Q: What is the target, and where does the binder sit on it?

A: It is nucleoside 2-deoxyribosyltransferase. The binder, a nanobody, covers an N-terminal strand, its flanking loops and a nearby helix. Every structure and outcome here is computed by comparing predicted interfaces, and none is measured.

Q: These are the sequences, each numbered sequentially rather than by an antibody scheme.

Target: MPIFYPPQKIQLSQNQKTIFLAGSIDMGNAIDWQQEIIDSFKENQSLYFLNPRRKDWDSSWEQTIENTHFNEQVIWELDALEMADLIVFYFAPTSQAPISLLELGLFARNKNVIVCCPTGYWRKGNVDIVCQRFGVQQVESLEELIKEIQNTFS

Starting nanobody: QVQLVESGGGLVQAGGSLRLSCAVSGRTFSTYVSGWFRQAPGKEREFVAGINWSGIATYVADSAKGRFTISRDNAKNSVYLQMDSLKPEDTALYYCAARPQTGLVQFADVNANPYWGQGTQVTVSS

Backbone model:
Amino acid sequence: MPIFYPPQKIQLSQNQKTIFLAGSIDMGNAIDWQQEIIDSFKENQSLYFLNPRRKDWDSSWEQTIENTHFNEQVIWELDALEMADLIVFYFAPTSQAPISLLELGLFARNKNVIVCCPTGYWRKGNVDIVCQRFGVQQVESLEELIKEIQNTFS
Amino acid sequence: QVQLVESGGGLVQAGGSLRLSCAVSGRTFSTYVSGWFRQAPGKEREFVAGINWSGIATYVADSAKGRFTISRDNAKNSVYLQMDSLKPEDTALYYCAARPQTGLVQFADVNANPYWGQGTQVTVSS
């Protein structure tokens, strides 16, 4: 199963479906939610993952438009979100995830989106209200998220 | 105003290769989704391949998968279609198309594109 990481080229055909894994980057919990989703679909050869988390991220990069590595990452993420067949959001309760909130606002109305925002997330009220207003499907656990991904592509 | 001019068509034997070029004039090419459609005699125009404005993402028709490669060079305002392993059923008039701002999947809808070239003929003999 192919996984695209920034800054890799994203080369797809019409029979390949893509899932962008948006959400908390603060991995203070023991569970890697992105990997759990990916592992659940390892036997599916028609599903491709767009994973914005790269191993070689350098936290010393200035987060400005002028930093070529940061700029490249952000452009990749926006291009991947625009082409994805499904965007899934996971808002870990221990995270703030401000960029994921921005991305939800940009794509909730015009993309196929599923949101998992468990109890305890600091802005769950905002997320819930936005999702209800714009008809975004919500689930309450990673297990439910995996199930809804299966339903979307079956 | 955007103008597109295709080149590189011709006659080729089955199994051969051709490279199509699309020269794009206009001030906003680097913000356009671009790509290729084709139309065989008596058939509807159909999507072949598209490439987003940055060149990071491409989207190809199933009939072209593994055989055709799309690329772009924003410094030269050009889009390219490398066609390998050509088959007689690839015979068609190939059009370059472009649209501003919108996503790559939407580009594949023929009716979503305001700018078209005049086409370049590709003929694949058996």
């Amino acid at each position: 199963m192919p996984i695209f990481y920034p800054p890799q080229k994203i080369q797809l055909s019409q029979n390949q479906k893509t899932i962008f894994l948006a959400g908390s980057i603060d991995m203070g919990n023991a569970i890697d939610w992105q990997q759990e989703i990916i592992d659940s679909f390892k036997e599916n050869q028609s599903l491709y993952f767009l994973n914005p988390r790269r191993k070689d991220w350098d936290s010393s990069w200035e987060q400005t438009i002028e930093n070529t590595h940061f700029n490249e990452q952000v452009i990749w993420e926006l291009d991947a979100l625009e082409m994805a067949d499904l965007i899934v959001f996971y808002f870990a309760p221990t995270s703030q995830a401000p960029i994921s909130l921005l991305e939800l606002g940009l794509f909730a109305r015009n993309k196929n989106v599923i949101v998992c925002c468990p109890t305890g997330y600091w802005r769950k009220g905002n997320v819930d209200i936005v999702c209800q207003r714009f008809g975004v499907q919500q689930v309450e656990s990673l297990e439910e998220l995996i199930k809804e991904i299966q339903n979307t592509f079956s | 105003q955007v103008q597109l001019v295709e080149s590189g068509g011709g006659l080729v034997q089955a199994g051969g290769s051709l490279r199509l070029s699309c020269a794009v004039s206009g001030r906003t090419f680097s913000t356009y989704v671009s790509g290729w459609f084709r139309q065989a005699p008596g058939k509807e125009r159909e999507f072949v391949a598209g490439i987003n404005w940055s060149g990071i993402a491409t989207y190809v028709a199933d009939s072209a998968k593994g055989r055709f490669t799309i690329s772009r060079d924003n410094a030269k305002n050009s889009v390219y279609l490398q066609m390998d392993s050509l088959k007689p059923e690839d015979t068609a008039l190939y059009y370059c198309a472009a649209r501003p701002q919108t996503g790559l999947v939407q580009f594949a809808d023929v009716n979503a594109n305001p700018y078209w070239g005049q086409g370049t003929q590709v003929t694949v003999s058996s």

Which target residues form the site?

A: Gln8 to Gln16, Ile75, Trp76, Asp79, Glu82 and Met83 on the helix, and Asp85 just beyond. Mutations are always in the nanobody, and the residues they contact are the target's. Each variant is compared with the template, the best design so far.

Q: What happens with Ser54 to Asp, Ile56 to Val and Thr58 to Lys in CDR2?

A: Ser54 hydrogen-bonds to Asp79, and Ile56 rests on Ile10 and Trp76. The backbones of Ile56 and Thr58 pair with the target strand. The variant is strongly disfavored by the calculation, with no reliable placement. Asp54 might repel Asp79, but the three effects cannot be separated.

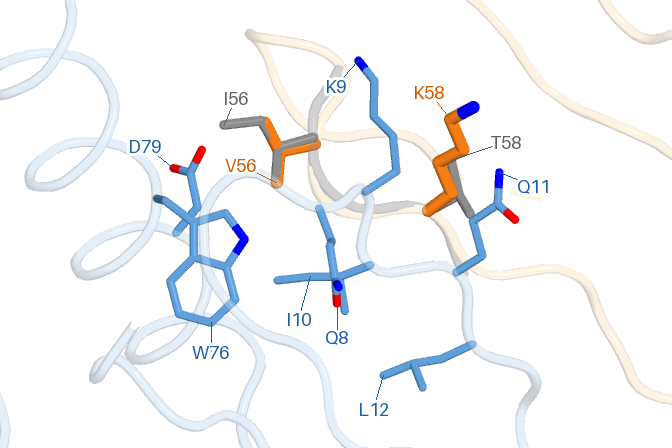
Ile56 to Val and Thr58 to Lys overlaid on the template pose near Ile10, Leu12 and Trp76, with old side chains gray, new ones orange and target residues blue. The close-ups each come from a single predicted structure, whose polar contacts are dashed; a bond that most other predictions lack is treated as absent in the text.

Q: And Ser54 to Met, Gly55 to Pro and Tyr59 to Arg?

A: Besides Ser54's bond to Asp79, Gly55 grazes Lys9 and Tyr59 lies against Ser13 and Gln14. This is expected to be a much weaker binder, and its position is uncertain. Proline could distort the CDR2 turn, or the aromatic ring may be missed.

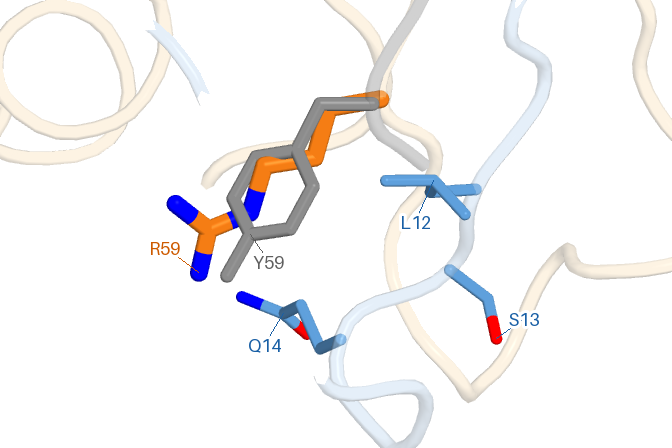
Tyr59 to Arg overlaid on the template pose beside Leu12, Ser13 and Gln14.

Q: What about Ile56 to Gln alone?

A: Ile56 pairs its backbone with Ile10 and packs against Ile10 and Trp76. The mutation is predicted to diminish binding. Glutamine keeps the backbone bond but loses the packing, suggesting that this greasy patch prefers a hydrophobic partner.

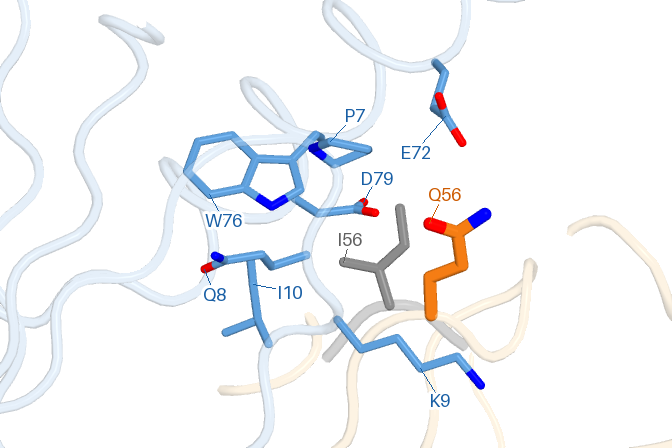
Ile56 to Gln near Ile10 and Trp76.

Q: How do Gly55 to Phe, Ile56 to Leu and Thr58 to Tyr fare?

A: The originals run along the target strand from Lys9 to Leu12. The variant comes out far behind in the prediction, without a dependable pose. Glycine may allow a turn that phenylalanine resists, though that is untested alone.

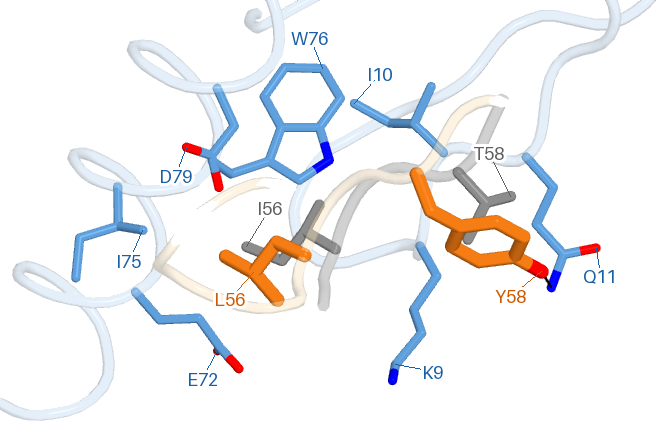
Ile56 to Leu and Thr58 to Tyr near Ile10, Gln11 and Trp76.

Q: What does Tyr59 to Asp do?

A: Tyr59, in CDR2, covers Ser13 and Gln14. Replacing it is computed to be highly unfavorable, and no convincing complex forms. A short, charged side chain probably cannot supply the ring's broad packing surface.

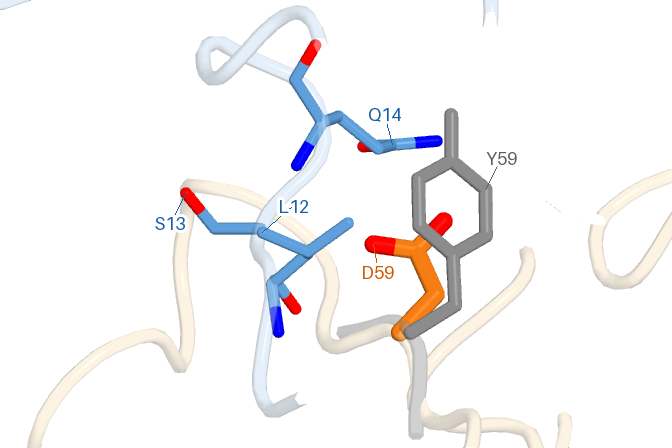
Tyr59 to Asp overlaid on the template pose beside Leu12, Ser13 and Gln14.

Q: What if Ile56 to Gln accompanies Ala57 to Trp and Thr58 to Tyr?

A: Ala57 touches Met83, between two residues that pair with the strand. The combination is disfavored by the calculation. Trp57 reaches Ile10, Leu12, Leu50 and the helix, and Tyr58 bonds to Gln11. However, the nanobody shifts: its Trp53 leaves the helix and its Val60 loses a backbone bond to Leu12. The added bulk may displace existing contacts, although Gln56 could account for the setback by itself.

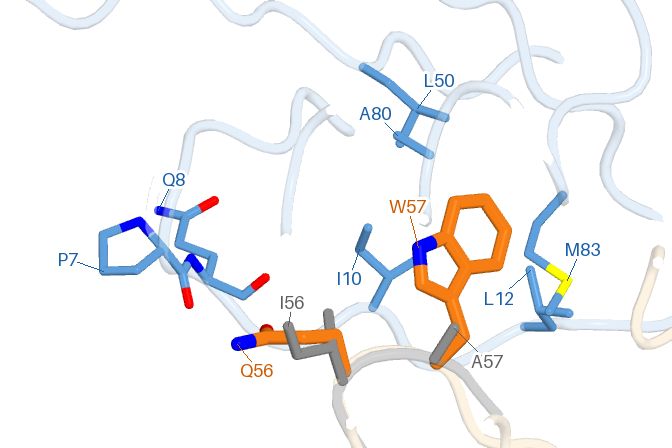
Ala57 to Trp and Ile56 to Gln near Ile10, Leu12, Leu50 and Met83.

Q: And Trp53 to Ala?

A: This CDR2 tryptophan leans on Ile75 and hydrogen-bonds to Asp79. The variant is expected to be a weaker binder. Alanine reaches neither, which likely explains the loss despite a new bond from the nanobody's Gln101 to Glu82.

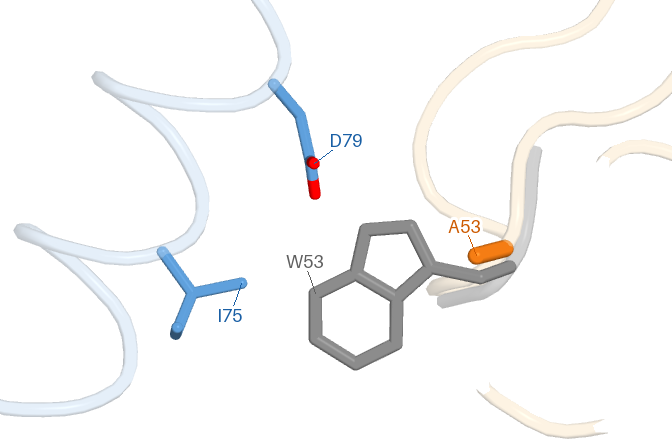
Trp53 to Ala beside Ile75 and Asp79.

Q: Suppose Trp53 to Ala comes with Thr102 to Arg and Val105 to Arg in CDR3?

A: Trp53 holds Ile75 and Asp79, whereas Thr102 has no stable contact and Val105 only brushes Met83. The variant is predicted to boost binding greatly and becomes the template. Arg102 lies against Glu82. Arg105 packs on Met83, bonds to its backbone and forms a salt bridge with Asp85. Since Ala53 alone is unfavorable, the arginines presumably supply the gain by complementing this acidic surface, in unknown shares.

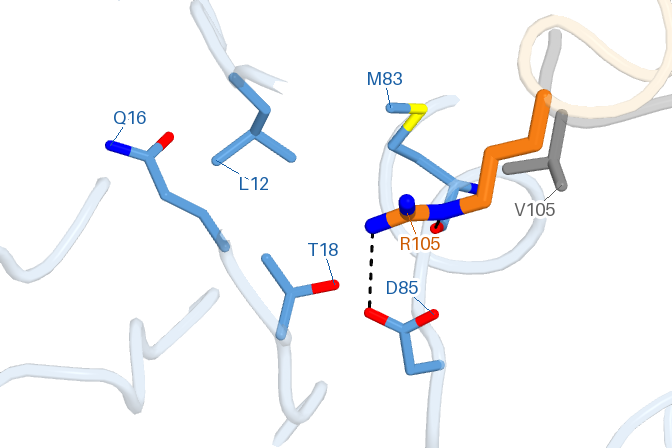
Val105 to Arg beside Met83 and Asp85.

Q: What follows from Ser54 to Pro, Thr58 to Asp and Leu104 to Ile?

A: These residues meet Asp79, the strand backbone and Met83, respectively. The set is computed to be very unfavorable, leaving the pose unresolved. Proline and aspartate both suit strand-like structure poorly and may unsettle CDR2, but neither is isolated.

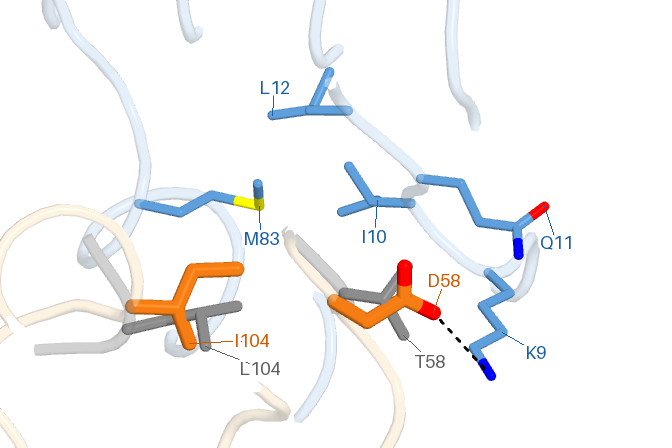
Thr58 to Asp and Leu104 to Ile near Ile10, Leu12 and Met83.

Q: And Ile56 to Thr, Leu104 to Tyr and Ala108 to Pro?

A: Ile56 now packs against Ile75 as well as Ile10 and Trp76. In CDR3, Leu104 sits on Met83 and Ala108 skims Gln14. The variant falls far behind in the prediction and has no trustworthy pose. Polar threonine may suit the hydrophobic patch badly, as glutamine did, though the CDR3 mutations could also contribute.

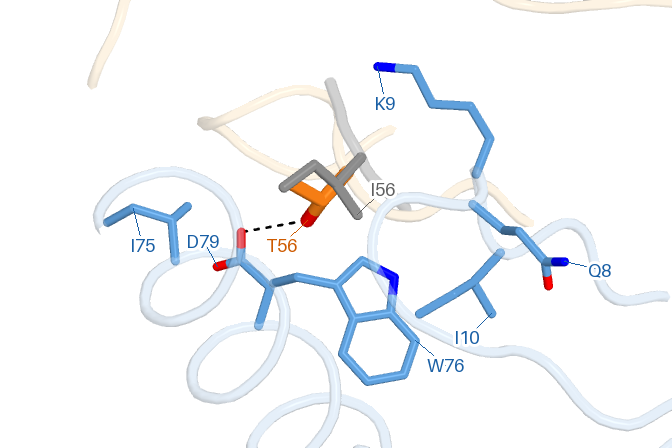
Ile56 to Thr near Ile10, Ile75 and Trp76.

Q: What about Arg105 to Lys?

A: Arg105 engages Met83's side chain and backbone and pairs with Asp85. Lysine is favored by the calculation and enters the template. It makes the same contacts, so they do not explain the preference.

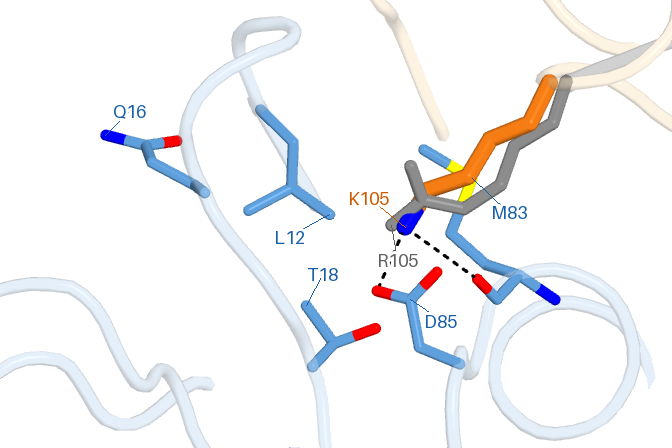
Arg105 to Lys beside Met83 and Asp85.

Q: How do Gly55 to Asp, Tyr59 to Lys and Leu104 to Asn behave?

A: Here Gly55's backbone bonds to Lys9, Tyr59 spans Leu12 to Gln14 plus Met83, and Leu104 also touches Met83. The mutations are predicted to diminish binding sharply. Asp55 gains a salt bridge with Lys9, but Lys59 and Asn104 both leave Met83, and Lys105 loses its Met83 packing and Asp85 bridge. Uncovering the methionine plausibly outweighs the new charge pair.

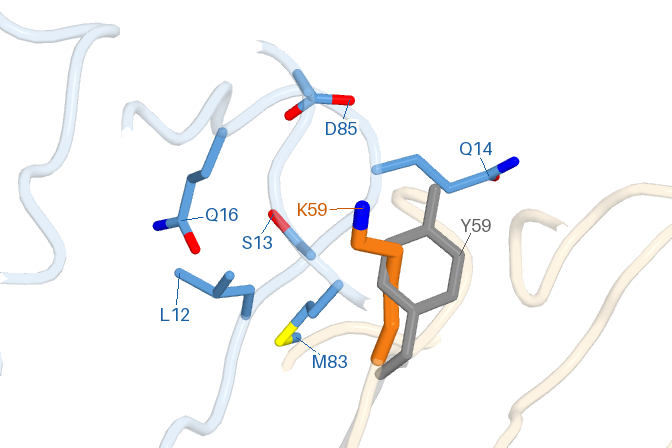
Tyr59 to Lys near Leu12, Ser13, Gln14 and Met83.

Q: What of Asn52 to Ser, Ala57 to Val and Arg102 to Pro?

A: Asn52, in CDR2, bonds to Asp79, Ala57 has only glancing contact with Ile10 and Met83, and Arg102 now forms salt bridges with Asp79 and Glu82. The variant comes out ahead in the prediction, and all three carry forward. Ser52 hardly reaches Asp79, Val57 packs against Ile10, Asp79 and Met83, and Pro102 rests on Glu82. Better filling between strand and helix, or a stiffer CDR3, may offset the lost polar bonds.

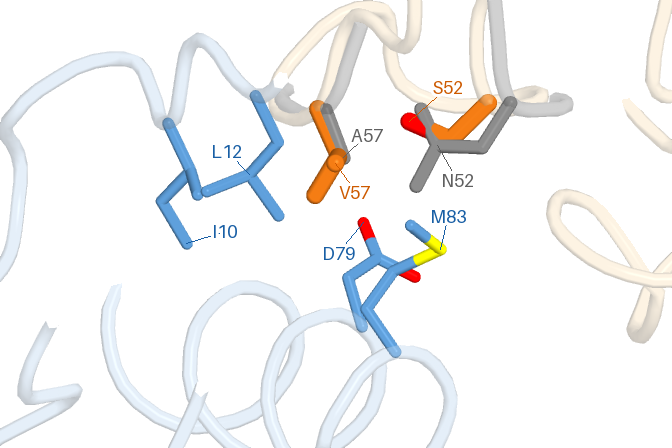
Ala57 to Val and Asn52 to Ser near Ile10, Asp79 and Met83.

Q: And Ile56 to Leu, Val57 to Phe and Lys105 to Glu?

A: Ile56 and Val57 pack between strand and helix, while Lys105 holds Met83 and Asp85. This is expected to be a far weaker binder. Phe57 reaches more residues, but Leu56 loses its packing on Ile10 and Ile75. Glu105 abandons Met83 and Asp85 for the target's Lys111. Reversing the charge beside Asp85 is a likely cost, though not a separable one.

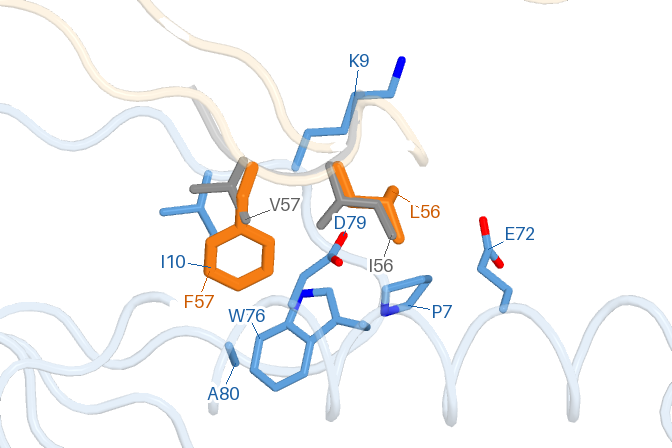
Ile56 to Leu and Val57 to Phe near Ile10, Trp76 and Asp79.

Q: What does Asp109 to Asn do?

A: Asp109, in CDR3, makes no lasting target contact. The mutation is computed to be about neutral, so the template stays. Asparagine also lies off the interface, where the charge probably matters little.

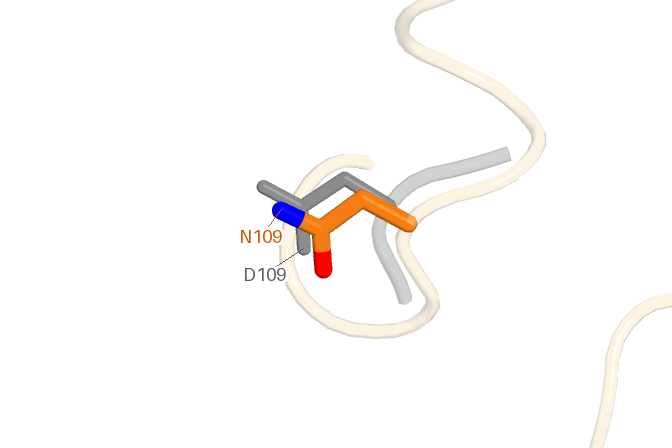
Asp109 to Asn, with no target residue near enough to draw.

Q: What about Ser54 to Thr, Gly103 to Asp and Asn113 to Tyr?

A: Ser54 bonds to Asp79, and the two CDR3 residues make no consistent contact. The variant is heavily disfavored by the calculation. Thr54 keeps the bond and adds Ile75, Tyr113 stays clear, and the nanobody's Phe47 leaves Gln14. Asp103 lands near Glu82, making repulsion the leading suspect.

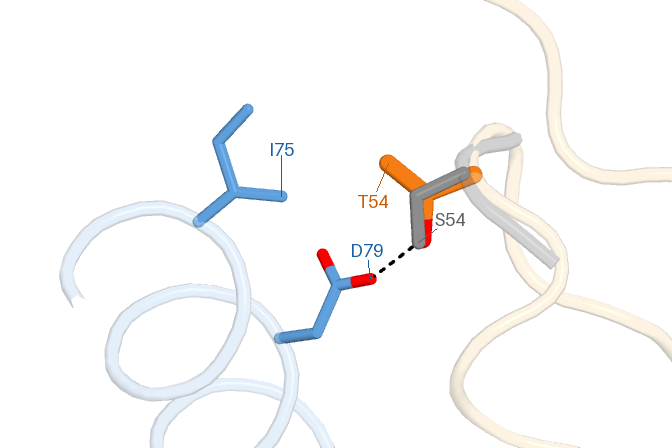
Ser54 to Thr beside Ile75 and Asp79.

Q: And Ser54 to Lys?

A: Ser54's partner is still Asp79. Predicted binding is essentially unchanged, and the template keeps serine. Lysine trades the hydrogen bond for packing on Ile75, while Ile56 loses its packing on Ile10. The serine's bond therefore seems replaceable.

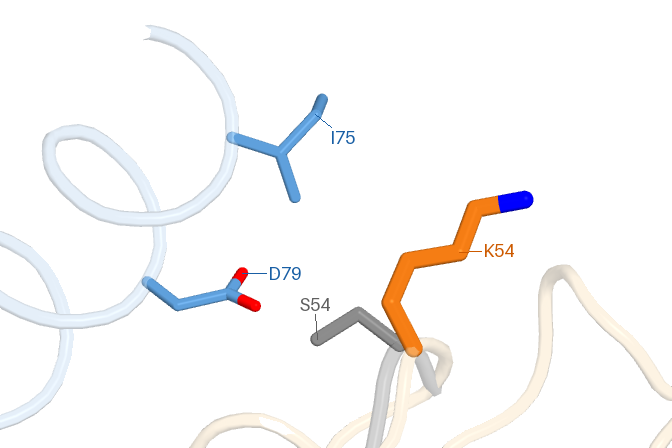
Ser54 to Lys beside Ile75 and Asp79.

Q: Which design is best overall?

A: The one with Asn52 to Ser, Trp53 to Ala, Ala57 to Val, Thr102 to Pro and Val105 to Lys. It is predicted to bind far better than the start, with a confidently modelled interface.

Its sequence is: QVQLVESGGGLVQAGGSLRLSCAVSGRTFSTYVSGWFRQAPGKEREFVAGISASGIVTYVADSAKGRFTISRDNAKNSVYLQMDSLKPEDTALYYCAARPQPGLKQFADVNANPYWGQGTQVTVSS

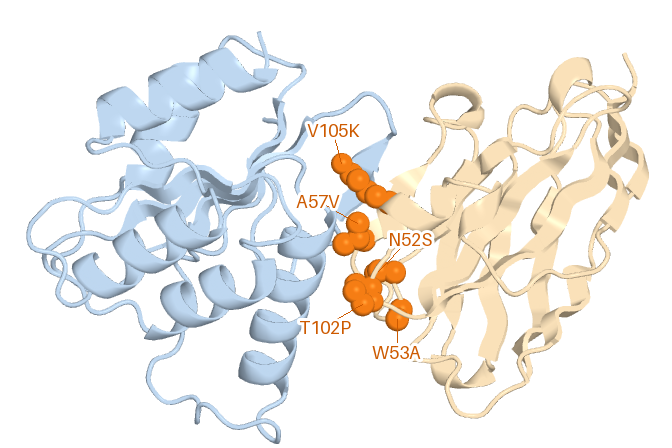
The final complex, with the target pale blue, the nanobody pale orange and side chains that differ from the start as orange spheres.

Q: What does this target want from a binder?

A: The predictions favor backbone pairing of nanobody positions 56, 58 and 60 with the target's Ile10, Leu12 and Gln14, supported by framework Phe47, Asp62 and Lys65. The preferred side chains are hydrophobic isoleucine at 56 against Ile10, Ile75 and Trp76, and aromatic tyrosine at 59 along the strand. Val57 and Leu104 cover Met83, although their individual contributions are untested. Position 105 favors a positive charge reaching Asp85, with lysine ahead of arginine. Positions 54 and 109 allow some variation, and 102 need not be charged.

The predictions argue against glutamine at 56, aspartate at 59, and removing Trp53 without compensation. Less certainly, because the evidence comes from combined mutations, they discourage replacing Gly55 or Thr58, large rings at 57, and acidic side chains facing Asp79, Glu82 or Asp85.